Engineer: The target is a nucleoside 2-deoxyribosyltransferase from Burkholderiaceae: MKLYLAGPMTGLSKLNLRAFHEEAARLRAMGYEIANPVEFNVDRNAGWQACMRVDIPELVKCDGVRMLGDWESSPDATLERHIAMKLGMKVEYARQMMV

The starting binder is a nanobody: QVQLQESGGGLVQPGGSLRLSCAASGSIDIIYFMGWYRQAPGKQREQVATISSVGNTVYADSVKGRFTISRDNAKNTVYLQMNSLKPEDTAVYYCNALGDDDGGDNFDSWGQGTQVTVSS

The predicted pose of the binder on its target:
Amino acid sequence: MKLYLAGPMTGLSKLNLRAFHEEAARLRAMGYEIANPVEFNVDRNAGWQACMRVDIPELVKCDGVRMLGDWESSPDATLERHIAMKLGMKVEYARQMMV
Amino acid sequence: QVQLQESGGGLVQPGGSLRLSCAASGSIDIIYFMGWYRQAPGKQREQVATISSVGNTVYADSVKGRFTISRDNAKNTVYLQMNSLKPEDTAVYYCNALGDDDGGDNFDSWGQGTQVTVSS
Repeated sequence: MKLYLAGPMTGLSKLNLRAFHEEAARLRAMGYEIANPVEFNVDRNAGWQACMRVDIPELVKCDGVRMLGDWESSPDATLERHIAMKLGMKVEYARQMMV
Repeated sequence: QVQLQESGGGLVQPGGSLRLSCAASGSIDIIYFMGWYRQAPGKQREQVATISSVGNTVYADSVKGRFTISRDNAKNTVYLQMNSLKPEDTAVYYCNALGDDDGGDNFDSWGQGTQVTVSS
């Protein structure tokens, strides 16, 4: 099962690089295949539209999306969740796991 | 505080090679990205290459196939192997690291720069 990680980002700096890194490591240790956008969005000068053009193809290849903690504050994560729901992908929430 | 120390710059003839190194030291928990940027006189600084903690890379189109970025996570060191150098590659090359320190604070640190000059 392949999951895409979605969560908060900032326009001028990464908000949750640690959270993405740690969740990817945790899920991979459990046997999941993970598309982690902070690992393939390595162009730090890319704007929002360029990042989304990289992210959306990777998202739609996955079986589901894993929403990180404060995803509601992120327009990018909110859009990715909406796409996943419309495509019938699984939508999971890290906050519901309590740790 | 995180310090970056660059080495390996110099003068080289067209078609030659150089290997740049940059070691990060100080209060480091993790480095998410390390990279090389360059700035020629009168030009904007441009990204040359960036590498993530898991080894994913991006290169400027102008250096693809000639430059190779690599990193040693145990040493917090990034390298840039520069082959088939051209006069257009002449610039000050800057090392950059983005990570978290031991106090949990984000850092975005830059080296002082090393000059690369490609000239006959």

Where do they meet?

Analyst: The site spans the target's helical residues Leu17, Arg18, His21, Glu22 and Val38 to Phe40, plus loop residues Lys14, Leu15 and Asn41 to Asn45. The nanobody touches it with all three CDRs and framework Gln47, numbered sequentially rather than by an antibody scheme. Every structure and every shift in binding here is computed, with no measurement to confirm it.

Engineer: What about the binder's aspartate 108 to tyrosine? In CDR3, the aspartate forms a salt bridge with the target's Arg44.

Analyst: The variant is predicted to bind more weakly, so the parent sequence, our best so far, stays. No reliable pose emerges. The replacement removes charge and adds bulk, and this variant cannot separate the two.

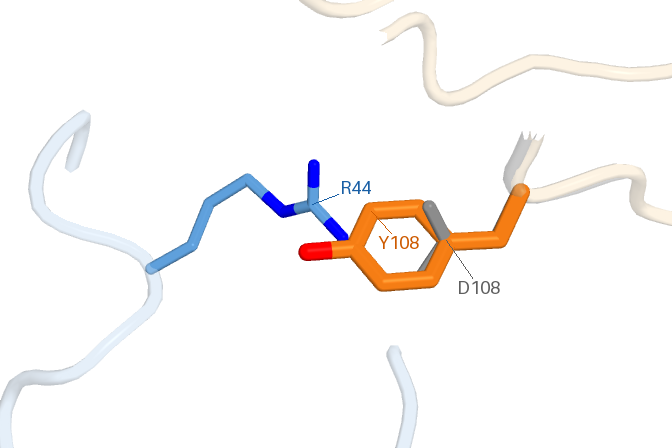
Aspartate 108 to tyrosine is laid onto the parent's pose near Arg44, with the old side chain gray, the new one orange and target residues blue. Dashes in these pictures mark polar contacts in a single prediction; a bond that most other predictions lack is treated as absent in the text.

Engineer: And valine 54 to asparagine? That CDR2 valine rests against the target's Glu39.

Analyst: Predicted binding is weaker, and the valine is kept. The variant's placement is uncertain, but a polar amide may be a poor substitute for a hydrocarbon lying along the glutamate's carbon stem.

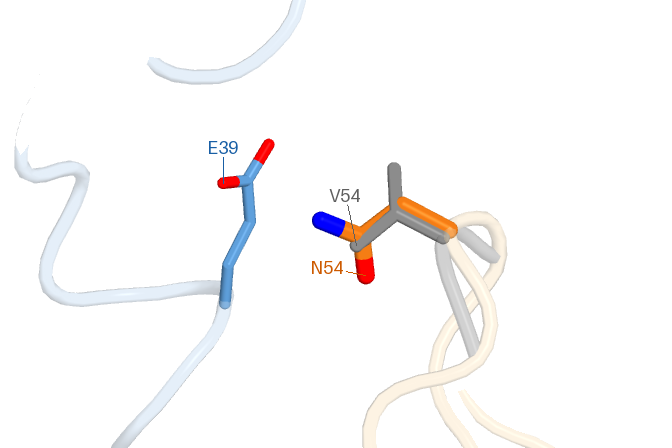
Valine 54 to asparagine is overlaid on the parent's pose beside target Glu39.

Engineer: Suppose we combine tyrosine 32 to arginine with serine 52 to aspartate. In CDR1, Tyr32 contacts the target's Leu17, Arg18 and His21 and hydrogen-bonds to the Arg18 backbone. In CDR2, Ser52 only grazes the target's Glu39 and Val42.

Analyst: The pair is predicted to bind more weakly and is dropped. There is no dependable pose to inspect. Each replacement could bring like charges together, near target Arg18 and Glu39 respectively, but neither can be singled out.

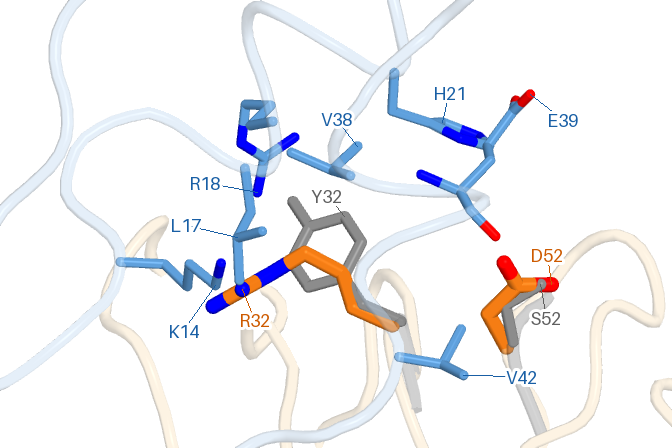
Tyrosine 32 to arginine and serine 52 to aspartate are overlaid on the parent's pose, with target residues including Arg18, His21 and Glu39.

Engineer: What of isoleucine 30 to threonine with tyrosine 32 to leucine? Ile30, also in CDR1, leans on the target's His21, and Tyr32 has the contacts just described.

Analyst: Again the prediction is weaker binding, and the parent sequence stands. The geometry is unresolved. Both side chains shrink, which could leave the target's helix less well covered, though their shares are unknown.

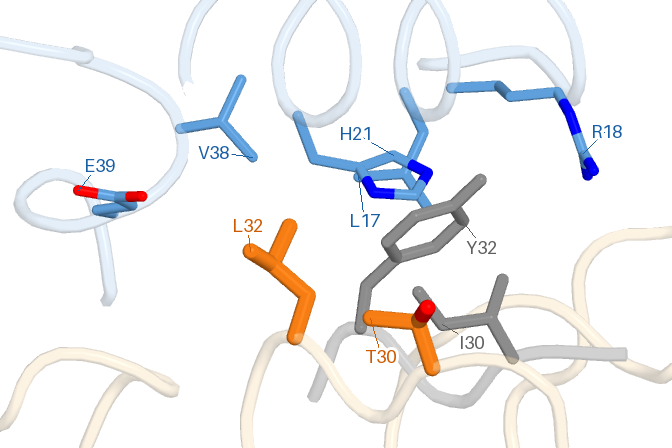
Isoleucine 30 to threonine and tyrosine 32 to leucine appear with target residues including Leu17, Arg18 and His21.

Engineer: How does serine 52 to arginine fare, given the serine's slight contact with the target's Glu39 and Val42?

Analyst: It is predicted to bind more weakly, so the serine remains. No convincing pose shows whether arginine could pair with Glu39. Since the variant containing aspartate also loses, limited room may matter more here than charge.

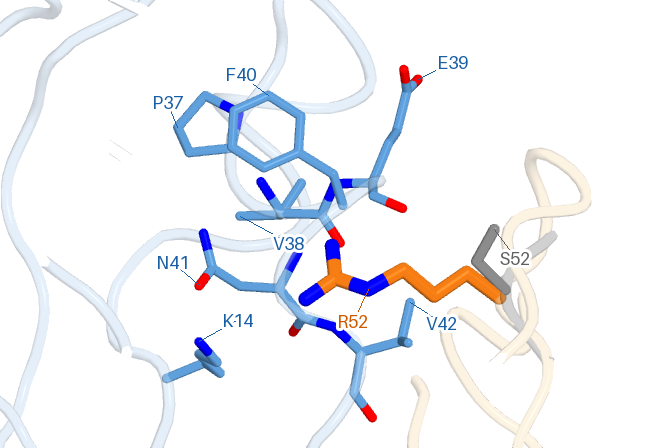
Serine 52 to arginine is overlaid on the parent's pose among target residues including Glu39 and Val42.

Engineer: Take aspartate 29 to serine. This CDR1 aspartate makes a salt bridge to the target's Arg18.

Analyst: The variant is expected to bind more weakly and is set aside. Its pose is unclear, but a short, neutral serine cannot form a salt bridge, which is the likely cost.

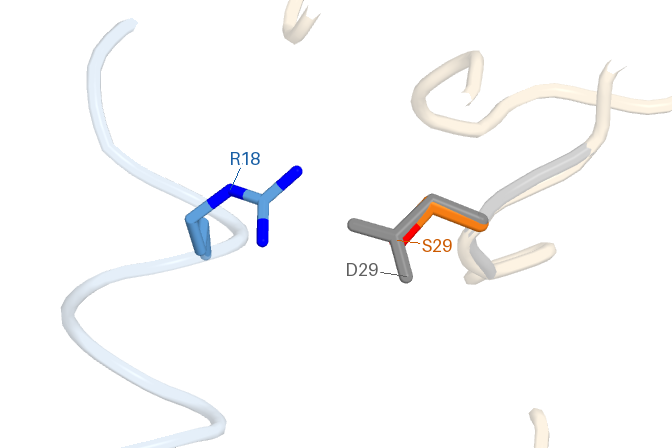
Aspartate 29 to serine is overlaid on the parent's pose next to target Arg18.

Engineer: What does tyrosine 32 to leucine do alone, where the ring meets the target's Leu17, Arg18 and His21?

Analyst: That replacement is enough for weaker predicted binding, so Tyr32 stays. The new contacts cannot be trusted. Leucine is hydrophobic but lacks the flat ring and hydroxyl, and arginine lacks them too, so the site probably favors tyrosine's shape and hydrogen bonding.

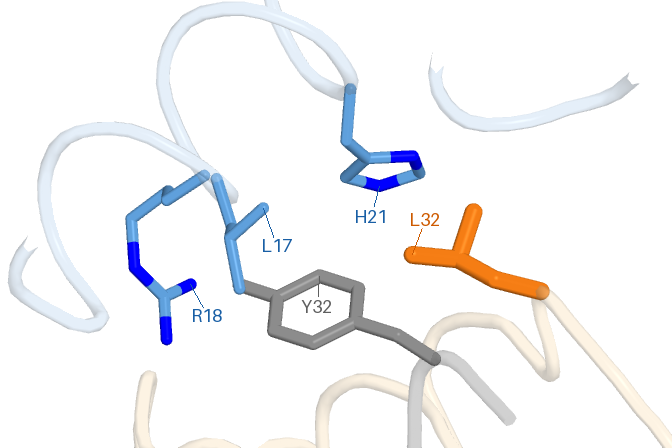
Tyrosine 32 to leucine is shown with target Leu17, Arg18 and His21.

Engineer: Consider aspartate 108 to asparagine, at the salt bridge with the target's Arg44.

Analyst: This variant is predicted to bind more tightly and becomes the parent sequence. Asn108 hardly contacts Arg44, while the binder's Gln47 gains a hydrogen bond to that arginine's backbone. The salt bridge is apparently dispensable, and a similarly sized neutral residue may let the target's loop settle against the framework. That suggests bulk was tyrosine's problem.

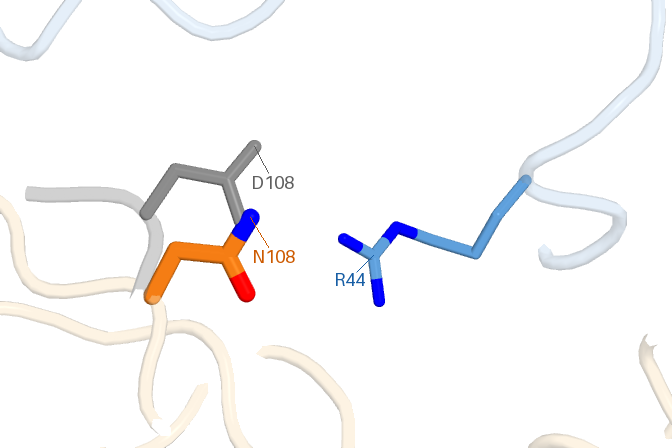
Aspartate 108 to asparagine is shown beside target Arg44.

Engineer: And isoleucine 30 to tyrosine, where the isoleucine lies against the target's His21?

Analyst: Tighter binding is predicted, and Tyr30 joins Asn108 in the parent sequence. It still contacts His21, although the binder's Asp100 loses its packing against target Arg18. The contacts alone don't explain the gain; perhaps an aromatic ring offers the histidine a broader surface.

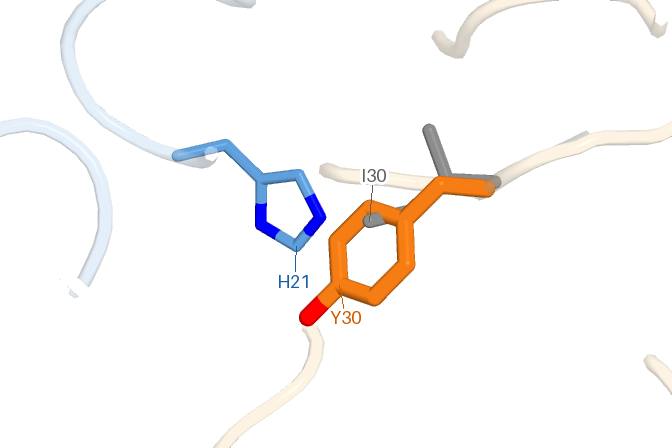
Isoleucine 30 to tyrosine is shown against target His21.

Engineer: From there, what about tyrosine 30 to valine, at that same His21 contact?

Analyst: It is predicted to bind more weakly, so the tyrosine is retained. Valine also reaches His21. Touching the histidine is evidently not enough, and the size or flatness of the side chain probably counts.

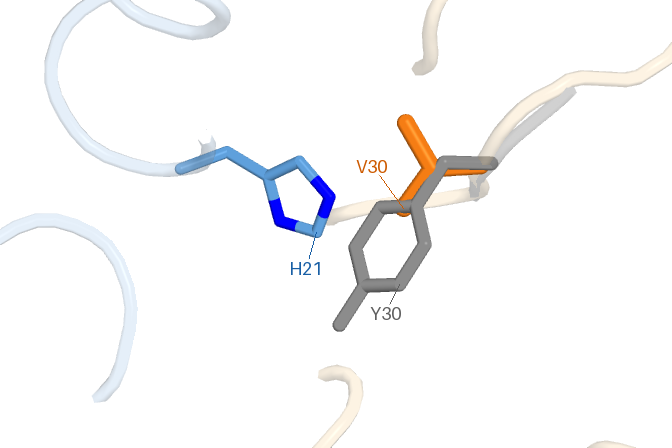
Tyrosine 30 to valine is shown with target His21.

Engineer: In CDR3, how about aspartate 100 to glutamate with asparagine 108 to phenylalanine? Asp100 has a salt bridge to the target's Arg18, and Asn108 just brushes its Arg44.

Analyst: Predicted binding is much weaker, and neither replacement is kept. No credible pose results. A ring at 108 recalls the earlier tyrosine, but glutamate's extra length could also misplace the salt bridge, so the cause stays open.

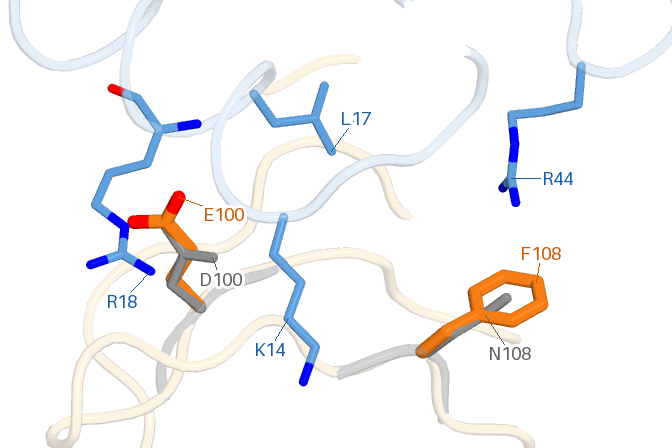
Aspartate 100 to glutamate and asparagine 108 to phenylalanine are overlaid on the parent's pose, with target residues including Arg18 and Arg44.

Engineer: What happens with valine 54 to lysine, where the valine sits on the target's Glu39?

Analyst: This one is predicted to bind far more weakly, leaving the parent sequence unchanged. Its pose is unreliable. An opposite charge nearby does not guarantee a useful salt bridge; together with asparagine, this suggests the position wants compact nonpolar packing.

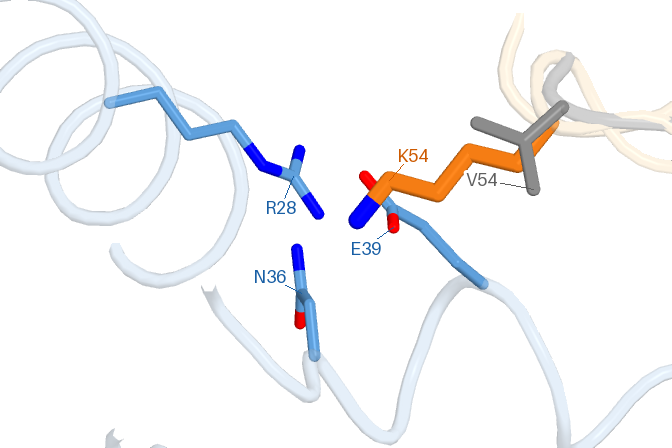
Valine 54 to lysine is overlaid on the parent's pose near target Arg28, Asn36 and Glu39.

Engineer: In CDR2, take serine 53 to leucine with valine 58 to phenylalanine. Ser53 has no consistent target contact, while Val58 touches the target's Val42 and Asp43.

Analyst: Together they are predicted to bind more tightly, and both enter the parent sequence. Leu53 reaches the target's His21, and Phe58 keeps the valine's partners. The binder's Tyr30 now also packs against target Arg18 and Glu22 and hydrogen-bonds to Glu22, while the binder's Asn56 loses contact with target Phe40. Added hydrophobic surface may seat the binder better, but the credit cannot be divided between the replacements.

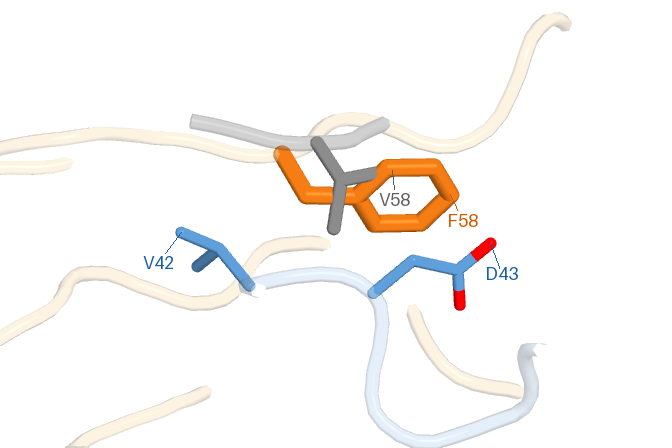
Valine 58 to phenylalanine is shown with target Val42 and Asp43.

Engineer: And valine 54 to aspartate with asparagine 56 to aspartate? Both CDR2 residues lie against the target's Glu39, and Asn56 hydrogen-bonds to its backbone.

Analyst: The variant is expected to bind much more weakly and is discarded. With no trustworthy pose, the reasons are inferred: the new carboxylates could repel Glu39, valine's nonpolar surface is gone, and aspartate lacks asparagine's side-chain hydrogen-bond donor. Their separate effects are unknown.

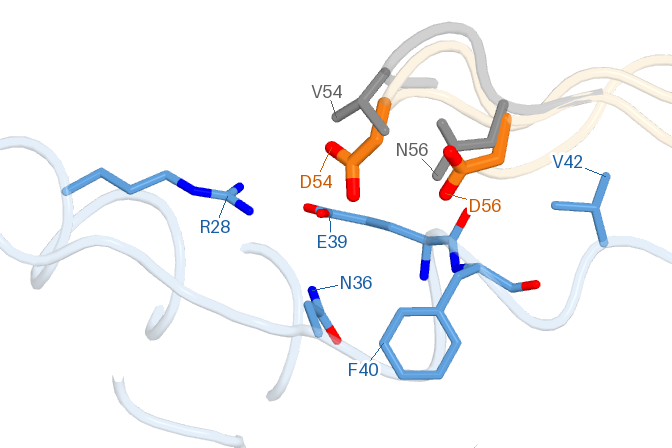
Valine 54 to aspartate and asparagine 56 to aspartate are overlaid on the parent's pose, with target residues including Glu39 and Phe40.

Engineer: What about leucine 53 to arginine, with the leucine resting on the target's His21?

Analyst: Far weaker binding is predicted, so Leu53 stays. Arginine finds no lasting contact. The binder's Tyr30 also loses its packing and hydrogen bond with target Glu22, and the binder's Phe33 loses contact with target Val38. Leucine may therefore support its neighbors as well as covering the histidine.

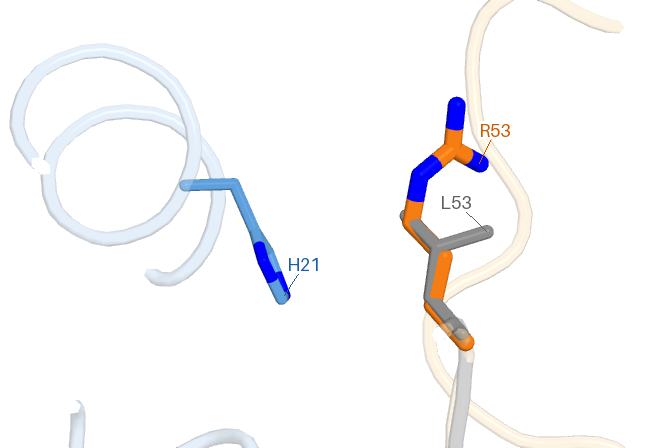
Leucine 53 to arginine is shown near target His21.

Engineer: And tyrosine 30 to isoleucine? The tyrosine now contacts the target's Arg18, His21 and Glu22, with that hydrogen bond to Glu22.

Analyst: Restoring isoleucine is predicted to make the nanobody bind more weakly, and the tyrosine is kept. Ile30 touches only His21. Elsewhere, the binder's Tyr32, Phe33 and Leu53 lose their packing on target Arg18, Val38 and His21, respectively. Tyrosine's reach and hydroxyl seem to help hold this cluster together.

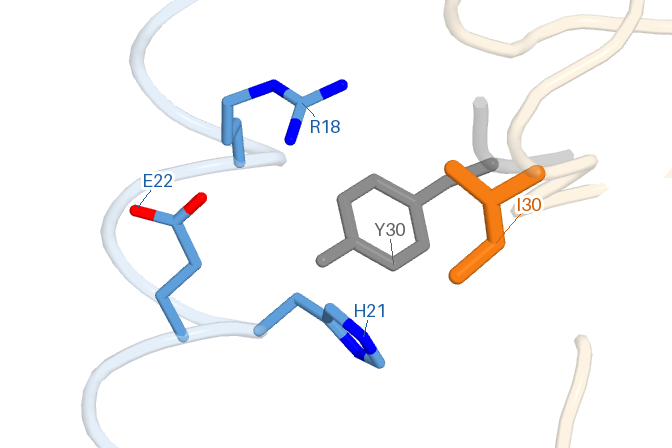
Tyrosine 30 to isoleucine is shown with target Arg18, His21 and Glu22.

Engineer: Which design comes out best overall?

Analyst: The one carrying isoleucine 30 to tyrosine, serine 53 to leucine, valine 58 to phenylalanine and aspartate 108 to asparagine: QVQLQESGGGLVQPGGSLRLSCAASGSIDYIYFMGWYRQAPGKQREQVATISLVGNTFYADSVKGRFTISRDNAKNTVYLQMNSLKPEDTAVYYCNALGDDDGGDNFNSWGQGTQVTVSS

It is predicted to bind much more tightly than the starting nanobody, with moderate confidence in the modelled interface.

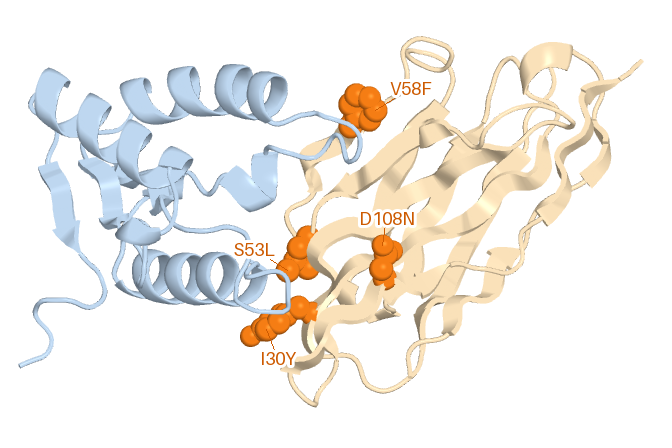
The whole final complex has the target in pale blue, the binder in pale orange and the side chains that differ from the start as orange spheres.

Engineer: So what does this target want from a binder?

Analyst: Over the target's helix from Leu17 to Glu22, the predictions favor tyrosines at binder positions 30 and 32, with hydrophobic Leu53 alongside. Target Arg18 is met by binder Asp29 and Asp100, though only Asp29 is tested alone. At target Glu39, they favor a small residue at binder position 52, nonpolar Val54 and the neutral hydrogen-bonding Asn56. Binder Phe58 suits target Val42 and Asp43, with its own contribution unisolated. Near target Arg44, they favor a small neutral amide at binder position 108, accompanied by a backbone hydrogen bond from Gln47.

They disfavor shrinking either tyrosine, removing the charge at 29, placing bulky rings at 108, and introducing charged side chains in CDR2, even positive ones that appear to complement Glu39.